# A nanobody against the strand edge of an Smr/MutS family protein

How do you grip a surface that mixes backbone hydrogen-bonding groups, greasy patches and charges of both signs? That is the problem at this site on an Smr/MutS family protein from a Bacteroidia bacterium. A strand near the N-terminus carries lysines alternating with leucines, while a nearby helix offers glutamates and an isoleucine.

The target sequence: MGKLKLDLHDIYNNTKAIDKALEEIFEEAVEKKIKEVEIIPGKGSGQLRKKVHRFLQKPHIRPLYHRIVNDAKNHGRLFVYFKFK

The starting nanobody: DVQLVESGGGLVQAGGSLGLSCAASGTVNPEDSMGWYRQAPGKQREMVATSKGGSIHNYADSAKGRFTISRDNAKNTVYLQMNSLKPEDTAVYYCNYRDKLAPGRYLEYWGQGTQVTVSS

The predicted pose of the binder on its target:
């Protein structure tokens, strides 16, 4: 099974598109039982990284994943890990 | 679902050449990115070369002029010809396929890797 990747560089100019993309990638991860999602907020992306972290804390999102790993050295990448039965 | 199987790795002396191949099982879109990454012990995995469509090839600076990527869409296979090999090229080489699902959203597949060792 593959690993999901969301690169916000391609859509960062549209707040609604960002929110939709975040919801959809988590929905797809759960549906396909994908164990790993990588989220790349991009260059100059302190506000986008904060937005992603706020999204990860939402009540309907937080229970879906088990662990997050930050890689600040590499464009502020976030790795979200899921556990499925 | 896609599975990737690399082959062609081995031991070679510095200055030598080696050809890698990666065959994909399952449905692969020729317009999506397929290519090679490598990881040396203690280092991060890095892009070596990627191929997208019929004409878009990207190379890491360390590979330019020495490595050539090619792709056979009929066989769902990507190749990496490595010439003028250096000990620094020693790494596990991984095949990657990146299935574009939507703008910014990809489903990535990785092979198990093939070891390339370049003796000094």
């Amino acid at each position: 099974m593959g690993k999901l990747k969301l690169d916000l560089h391609d859509i960062y100019n549209n707040t609604k598109a960002i929110d939709k993309a975040l919801e959809e990638i988590f929905e797809e991860a759960v549906e396909k039982k994908i164990k790993e999602v990588e989220i790349i907020p991009g260059k100059g992306s302190g506000q986008l990284r904060k937005k992603v972290h706020r999204f990860l804390q939402k009540p309907h999102i937080r229970p879906l994943y088990h662990r997050i790993v930050n890689d600040a050295k590499n464009h502020g990448r976030l790795f979200v890990y899921f556990k499925f039965k | 679902d896609v599975q990737l199987v690399e082959s062609g790795g081995g031991l070679v002396q510095a200055g030598g050449s080696l050809g890698l191949s990666c065959a994909a099982s399952g449905t692969v879109n020729p317009e999506d990115s397929m290519g090679w990454y490598r990881q040396a012990p203690g280092k991060q995995r890095e892009m070596v070369a990627t191929s997208k469509g019929g004409s878009i090839h990207n190379y890491a600076d360390s590979a330019k002029g020495r490595f050539t990527i090619s792709r056979d869409n009929a066989k769902n296979t990507v190749y990496l010809q490595m010439n003028s090999l250096k000990p620094e090229d020693t790494a596990v080489y991984y095949c990657n396929y990146r299935d574009k699902l939507a703008p910014g959203r990809y489903l990535e597949y990785w092979g198990q890797g093939t070891q390339v060792t370049v003796s000094s």

Numbering runs sequentially along each chain and follows no antibody scheme. All structures here are computed, and each effect on binding is a model's judgment of the predicted interface, with no measurement behind it.

At the start, the nanobody engages through CDR3. Its G104, Y106 and E108 pair backbone to backbone with target D7, K5 and K3, respectively, like an antiparallel strand joining a sheet. Binder R105 reaches toward the helix, while L107 and Y109 rest against the target's first few residues. Each variant is built on the best design so far, the incumbent, and compared with it.

## G104→L

G104→L is predicted to impair binding severely. The binder's glycine makes a backbone hydrogen bond with target D7, whereas the leucine variant yields no reliable model of the complex. Glycine fits tight spaces and allows unusual backbone angles, and either could matter here, but there are no new contacts to tell us which. The starting design remains the incumbent.

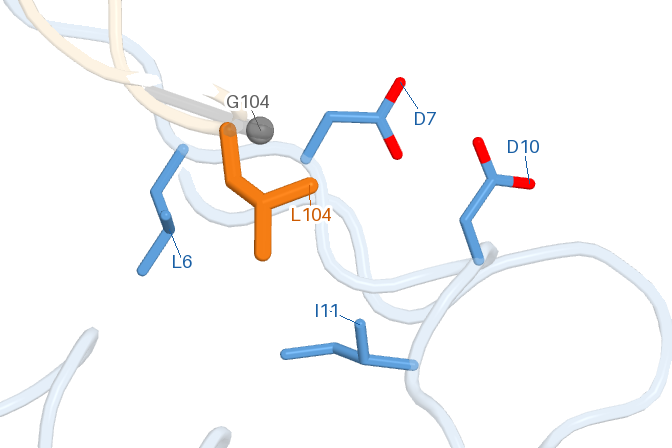
G104→L near target L6, D7, D10 and I11, with the old side chain gray, the new one orange and target residues blue. These views use one predicted model apiece and draw its polar contacts as dashes; some don't hold up in repeat predictions, and the text doesn't count them.

## R105→I

With R105→I, predicted binding is essentially unchanged. The arginine hydrogen-bonds to the backbone of target E24, forms a salt bridge with E28 and lies against I25. Isoleucine gives up the polar interactions but nestles against target A21, E24 and I25, and binder L107 picks up target K32. Hydrophobic contact apparently makes up for the lost charge pairing. With no gain, the incumbent keeps R105.

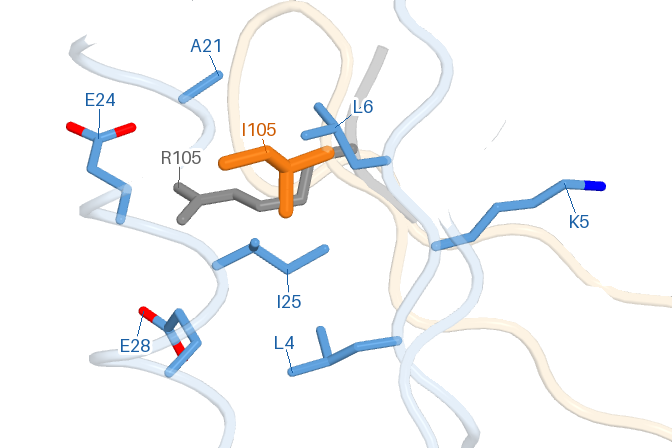
R105→I beside target A21, E24, I25 and E28.

## Y106→R

A steep loss of binding is predicted for Y106→R. The binder's tyrosine pairs through its backbone with target K5, and the arginine variant cannot be placed on the target with confidence. Arginine has the same backbone groups, so the side chain is the likely culprit, perhaps because it brings positive charge close to that lysine. The tyrosine stays.

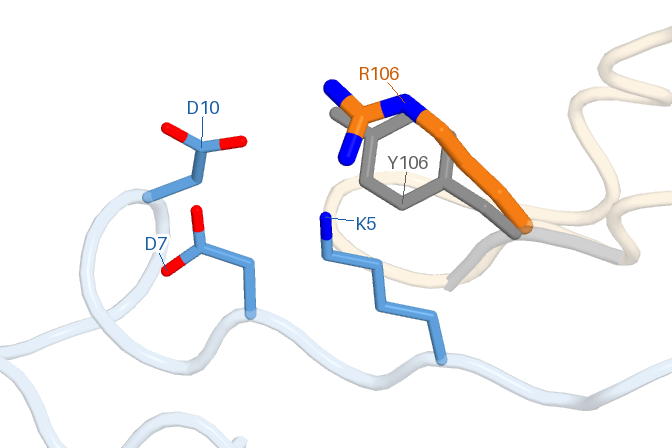
Y106→R with target K5, D7 and D10.

## R105→G

R105→G is predicted to impair binding heavily. No dependable binding geometry emerges once the side chain that reached target E24, I25 and E28 is gone. Since isoleucine is tolerated here, lost charge alone is a poor explanation. More likely, glycine leaves the surface around I25 uncovered and makes the loop floppier, and the change is discarded.

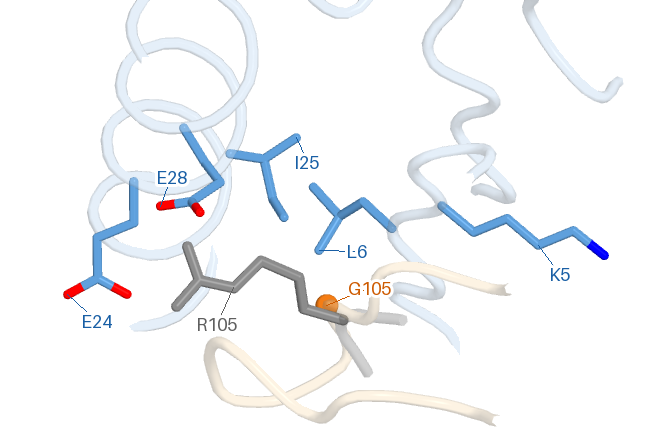
R105→G opposite target E24, I25 and E28.

## Y109→L

For Y109→L, the prediction is much weaker binding. The binder's aromatic ring lies against target M1 and G2, but with leucine the model finds no convincing arrangement of the two proteins. A flat ring can cover the exposed backbone around a glycine, and a branched aliphatic group may be a poor substitute. The incumbent is unchanged.

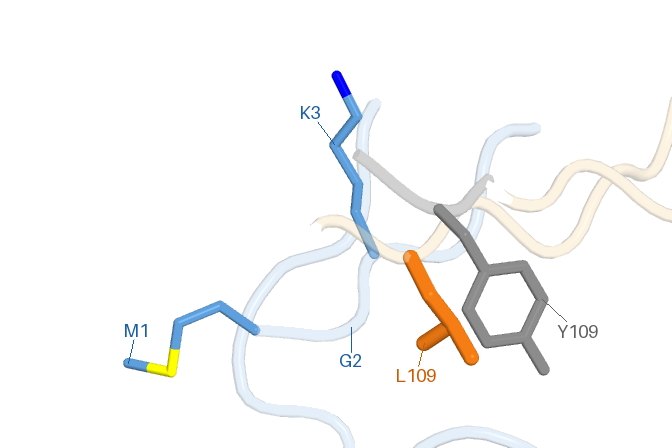
Y109→L next to target M1, G2 and K3.

## R98→S

R98→S is predicted to improve binding. The binder's arginine sits close to target K5, putting positive charge beside positive charge, while serine makes no lasting contact with the target. The benefit plausibly comes from relieving that repulsion, next to a lysine that also forms a salt bridge with binder E108. This variant becomes the incumbent, and S98 is carried forward.

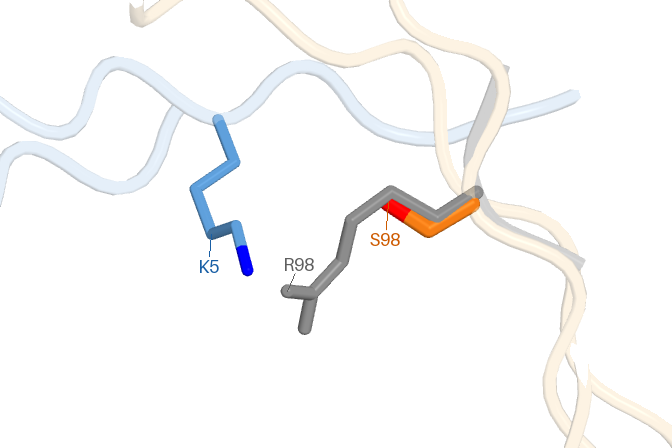
R98→S near target K5.

## L107→W

Binding is predicted to suffer with L107→W. The binder's leucine rests on target G2, K3 and L4, and tryptophan keeps these contacts while extending to I34. Elsewhere, binder R105 gains contact with target L4, and binder E108 moves out of range of the like-charged target E38. These shifts look harmless or helpful, so the contacts do not explain the result, although the bulky ring may fit awkwardly. L107 is retained.

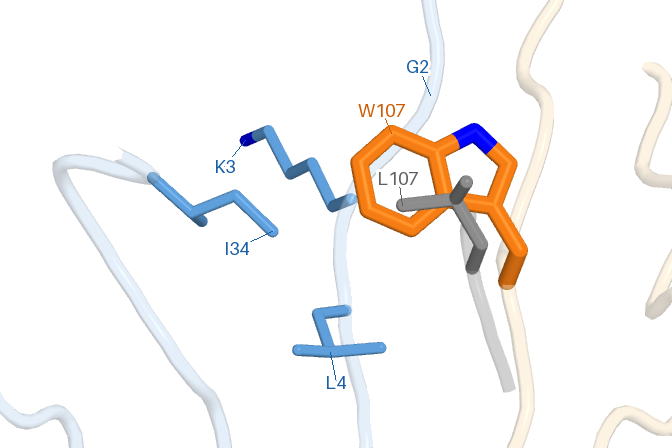
L107→W against target G2, K3, L4 and I34.

## D99→L

The model predicts that D99→L improves binding. Neither the aspartate nor the leucine at this CDR3 position touches the target consistently, and the only difference at the interface is that binder L107 loses contact with target K3. That does not account for a gain, which may come indirectly through the loop's shape or charge. The new incumbent carries R98→S + D99→L.

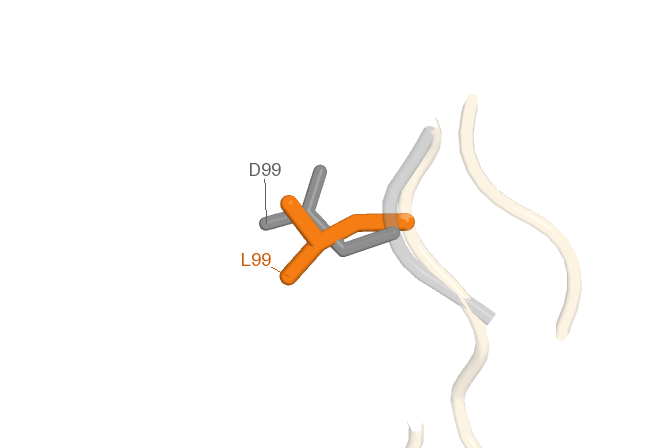
D99→L, with no target residue near enough to be drawn.

## L101→K

L101→K makes no appreciable difference to predicted binding. The binder's leucine only grazes target L4 and E28. Lysine lies against E28 and forms a salt bridge with it, and binder R105 adds contact with target E24, but the new charge also approaches target K32. Attraction and repulsion may roughly cancel, so a new salt bridge need not be a net gain. The incumbent keeps L101.

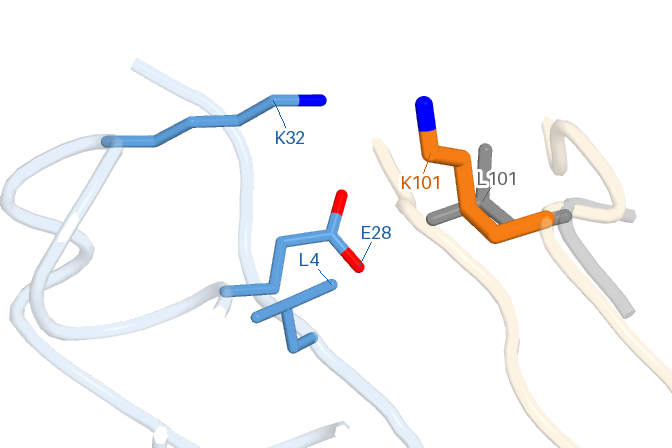
L101→K among target L4, E28 and K32.

## R105→N

R105→N is predicted to impair binding. In the current incumbent, the arginine forms salt bridges with target E24 and E28, hydrogen-bonds to the E24 backbone and covers I25. Asparagine keeps only the I25 contact, although binder L101 settles against target E28. A short, neutral, polar side chain seems to offer neither arginine's charge pairing nor isoleucine's hydrophobic surface, and it is not adopted.

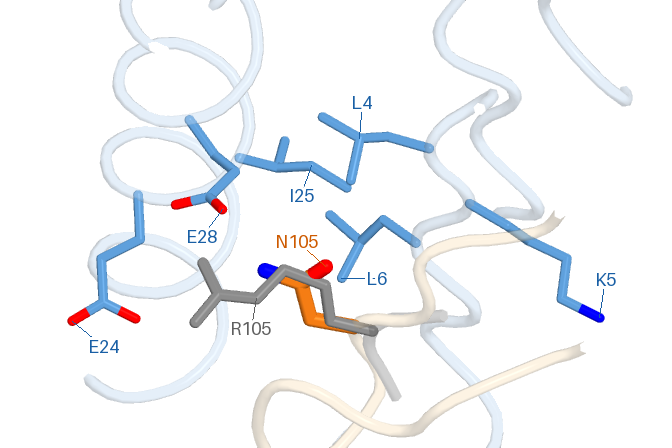
R105→N facing target E24, I25 and E28.

## P103→Y

P103→Y brings a large predicted drop in binding. The binder's proline just brushes target D10 and I11. Tyrosine instead leans on target K20, and binder R105 loses its hydrogen bond to the backbone of target E24. The proline may matter mainly for shaping the loop just before the paired strand, a role that a new surface contact would not replace. P103 stays.

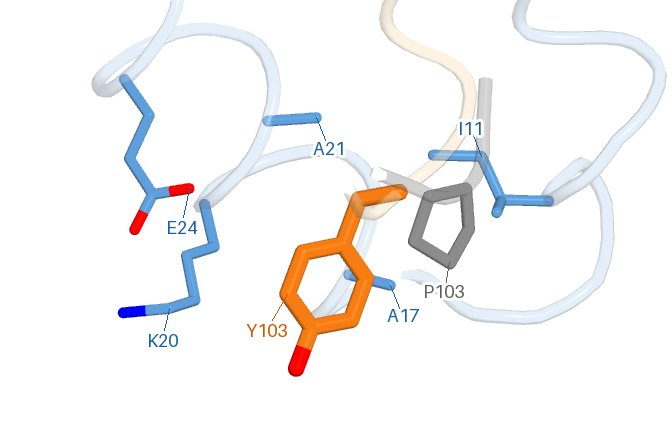
P103→Y near target I11, A17, K20, A21 and E24.

## Y109→K

Y109→K is predicted to impair binding sharply. Where the tyrosine covers target M1 and G2, lysine makes only glancing contact with G2. Binder E108 is no longer close to target E38, but any relief from that repulsion is evidently too little. A flexible, charged chain appears unable to stand in for the ring, so the incumbent holds.

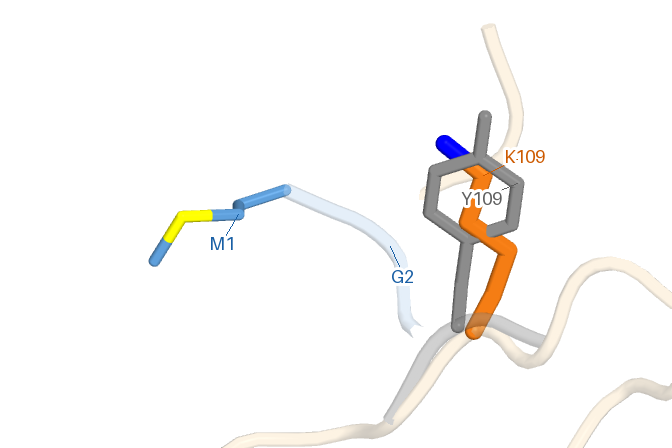
Y109→K beside target M1 and G2.

## L107→R

Predicted binding falls a long way with L107→R. Like the leucine, arginine touches target G2 and L4, and it adds a salt bridge with E28 at the price of approaching K32. Binder E108 gains contact with target K3 and leaves E38, while R105 loses its hydrogen bond to target E24 and Y109 lets go of target M1. A long, charged side chain here seems to unsettle the neighboring binder residues, and the change is dropped.

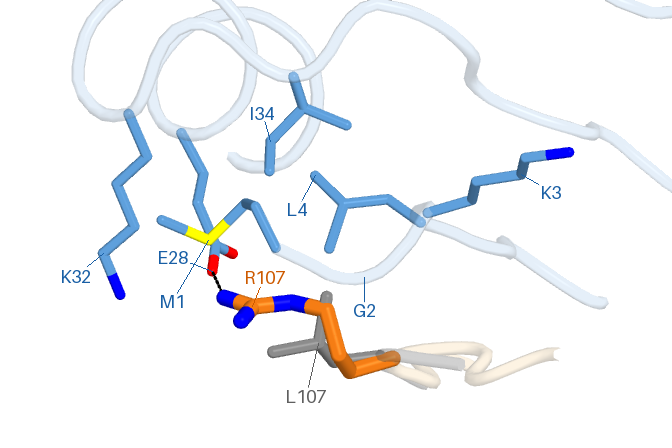
L107→R with target G2, L4, E28, K32 and I34.

## E108→D

The conservative change E108→D is predicted to impair binding. Both acids pair with the backbone of target K3, lie against K5, form a salt bridge with it and sit near E38. Binder L107 even regains contact with target K3. The contacts therefore offer no explanation, though the shorter aspartate may reach the lysine less comfortably and is generally less suited to a strand. Glutamate is kept.

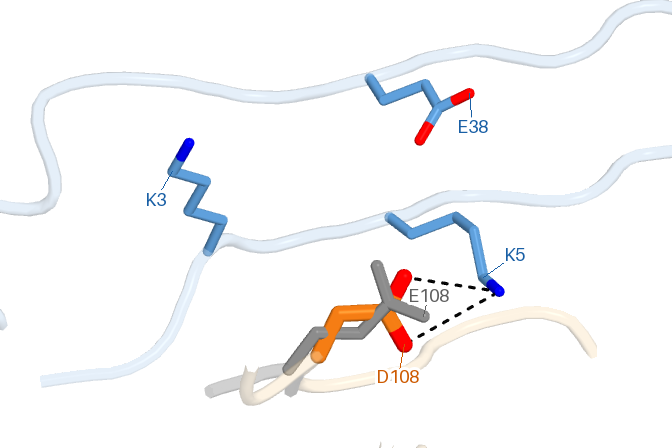
E108→D with target K3, K5 and E38.

## Y109→Q

With Y109→Q, the model predicts a major loss of binding. Glutamine only skims target M1 and G2, where tyrosine makes solid contact, and the binder's framework residue R45 ends up near the like-charged target K3. Because glutamine is neutral, this result suggests that the missing ring, more than the added charge, is also the trouble with lysine. The incumbent retains Y109.

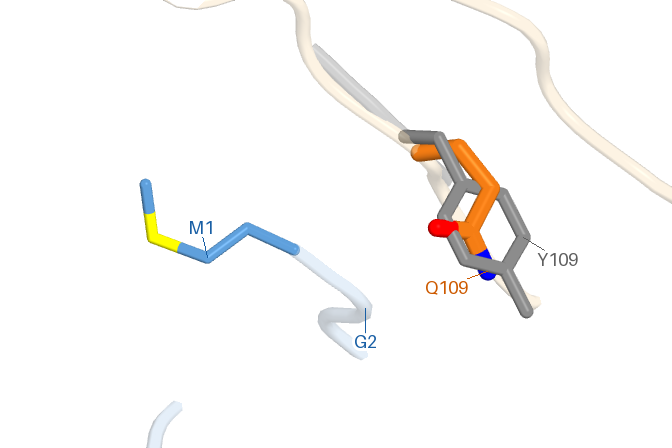
Y109→Q next to target M1 and G2.

## Y109→W

Y109→W leaves predicted binding about where it is. Tryptophan lies against target G2 but no longer against M1, and binder L107 recovers its contact with target K3. Set beside leucine, lysine and glutamine, this points to a broad aromatic face over G2 as the feature that counts, with tyrosine's hydroxyl dispensable. A tie does not displace the incumbent.

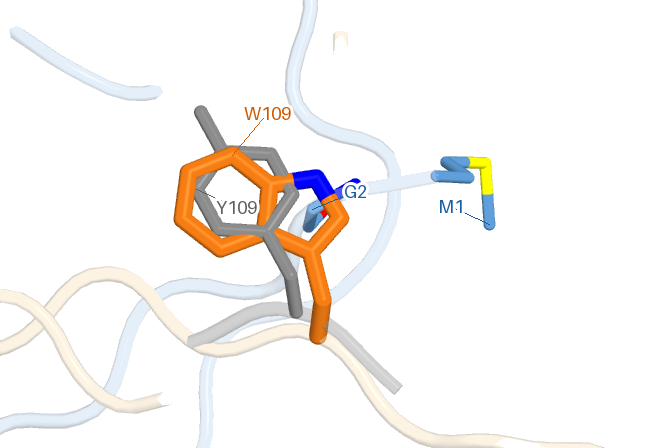
Y109→W beside target M1 and G2.

## S55→T

No real shift in binding is predicted for S55→T. This binder position lies in CDR2, and neither serine nor threonine makes a persistent contact with the target. An extra methyl group away from the interface presumably has little to act on. The serine remains.

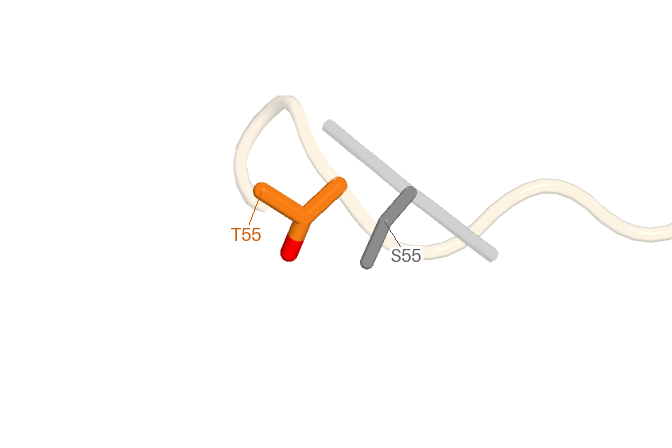
S55→T, with no target residue within drawing distance.

## P103→W

P103→W is predicted to impair binding greatly. Tryptophan makes firmer contact with target I11 than the proline's light touch on D10 and I11, yet binder R105 again loses its hydrogen bond to the backbone of target E24. Tyrosine and tryptophan find different partners but share this loss, which suggests that removing proline or adding bulk distorts the loop. The incumbent keeps its proline.

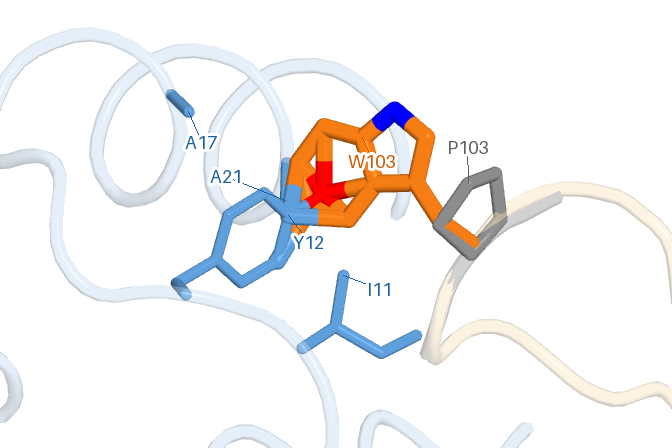
P103→W near target I11, Y12, A17 and A21.

## L107→Y

Weaker binding is the prediction for L107→Y. Tyrosine keeps the leucine's contacts with target G2 and L4, reaches I34 and hydrogen-bonds to the G2 backbone. Binder R45 gains a salt bridge with target E36 and a hydrogen bond with R77 involving the backbone, but also nears K3. Meanwhile, binder R105 loses its hydrogen bond to target E24, Y109 loses target M1, and E108 moves away from target E38. The larger ring may shift the nanobody, trading established contacts for less useful ones, and leucine stays.

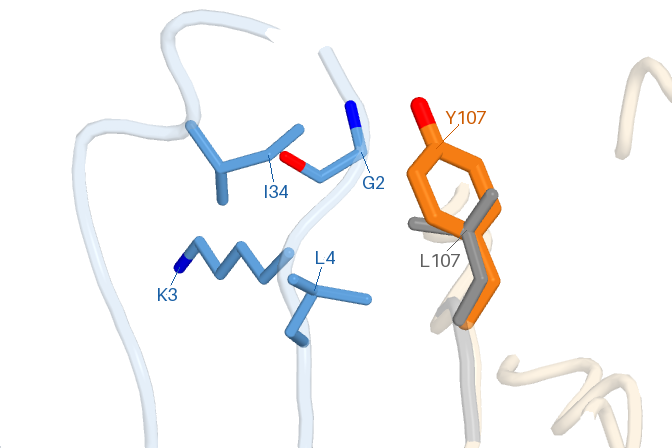
L107→Y against target G2, K3, L4 and I34.

## The resulting design

The best design overall is R98→S + D99→L, which is predicted to bind far better than the start and has a confidently modelled interface.

Its sequence: DVQLVESGGGLVQAGGSLGLSCAASGTVNPEDSMGWYRQAPGKQREMVATSKGGSIHNYADSAKGRFTISRDNAKNTVYLQMNSLKPEDTAVYYCNYSLKLAPGRYLEYWGQGTQVTVSS

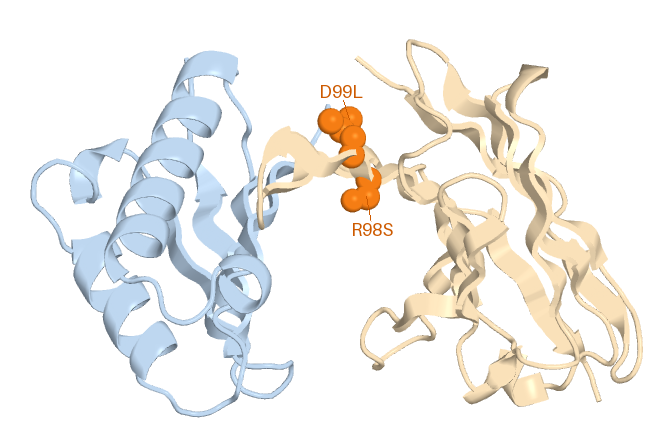
The whole final complex, with the target pale blue, the binder pale orange and the side chains that differ from the start as orange spheres.

## What this target wants from a binder

The predictions favor a CDR3 that extends the target's sheet, with binder G104, Y106 and E108 pairing with target D7, K5 and K3. Glycine is preferred to leucine at 104, and glutamate to aspartate at 108. Tyrosine is preferred to arginine at 106, and in the final model it also lies against target K5 and hydrogen-bonds to D10. At the rim, the framework's Q44 and W110 touch target N74 and K3, though neither is tested.

Around the paired strand, binder position 105 needs a side chain that engages the helix near target I25, either arginine with its salt bridges or isoleucine with its hydrophobic surface. Position 107 does best with a compact leucine against target G2 and L4, and position 109 needs an aromatic ring over G2. Behind these contacts, serine at 98 and leucine at 99 are favored, the first probably because it removes a repulsion and the second for reasons the contacts leave open.

The models argue against positive charge near target K5, large aromatics in place of binder P103, glycine or asparagine at 105, and bulkier or positively charged residues at 107. An added contact or salt bridge is no guarantee of better predicted binding here, so check what each change does to its neighbors.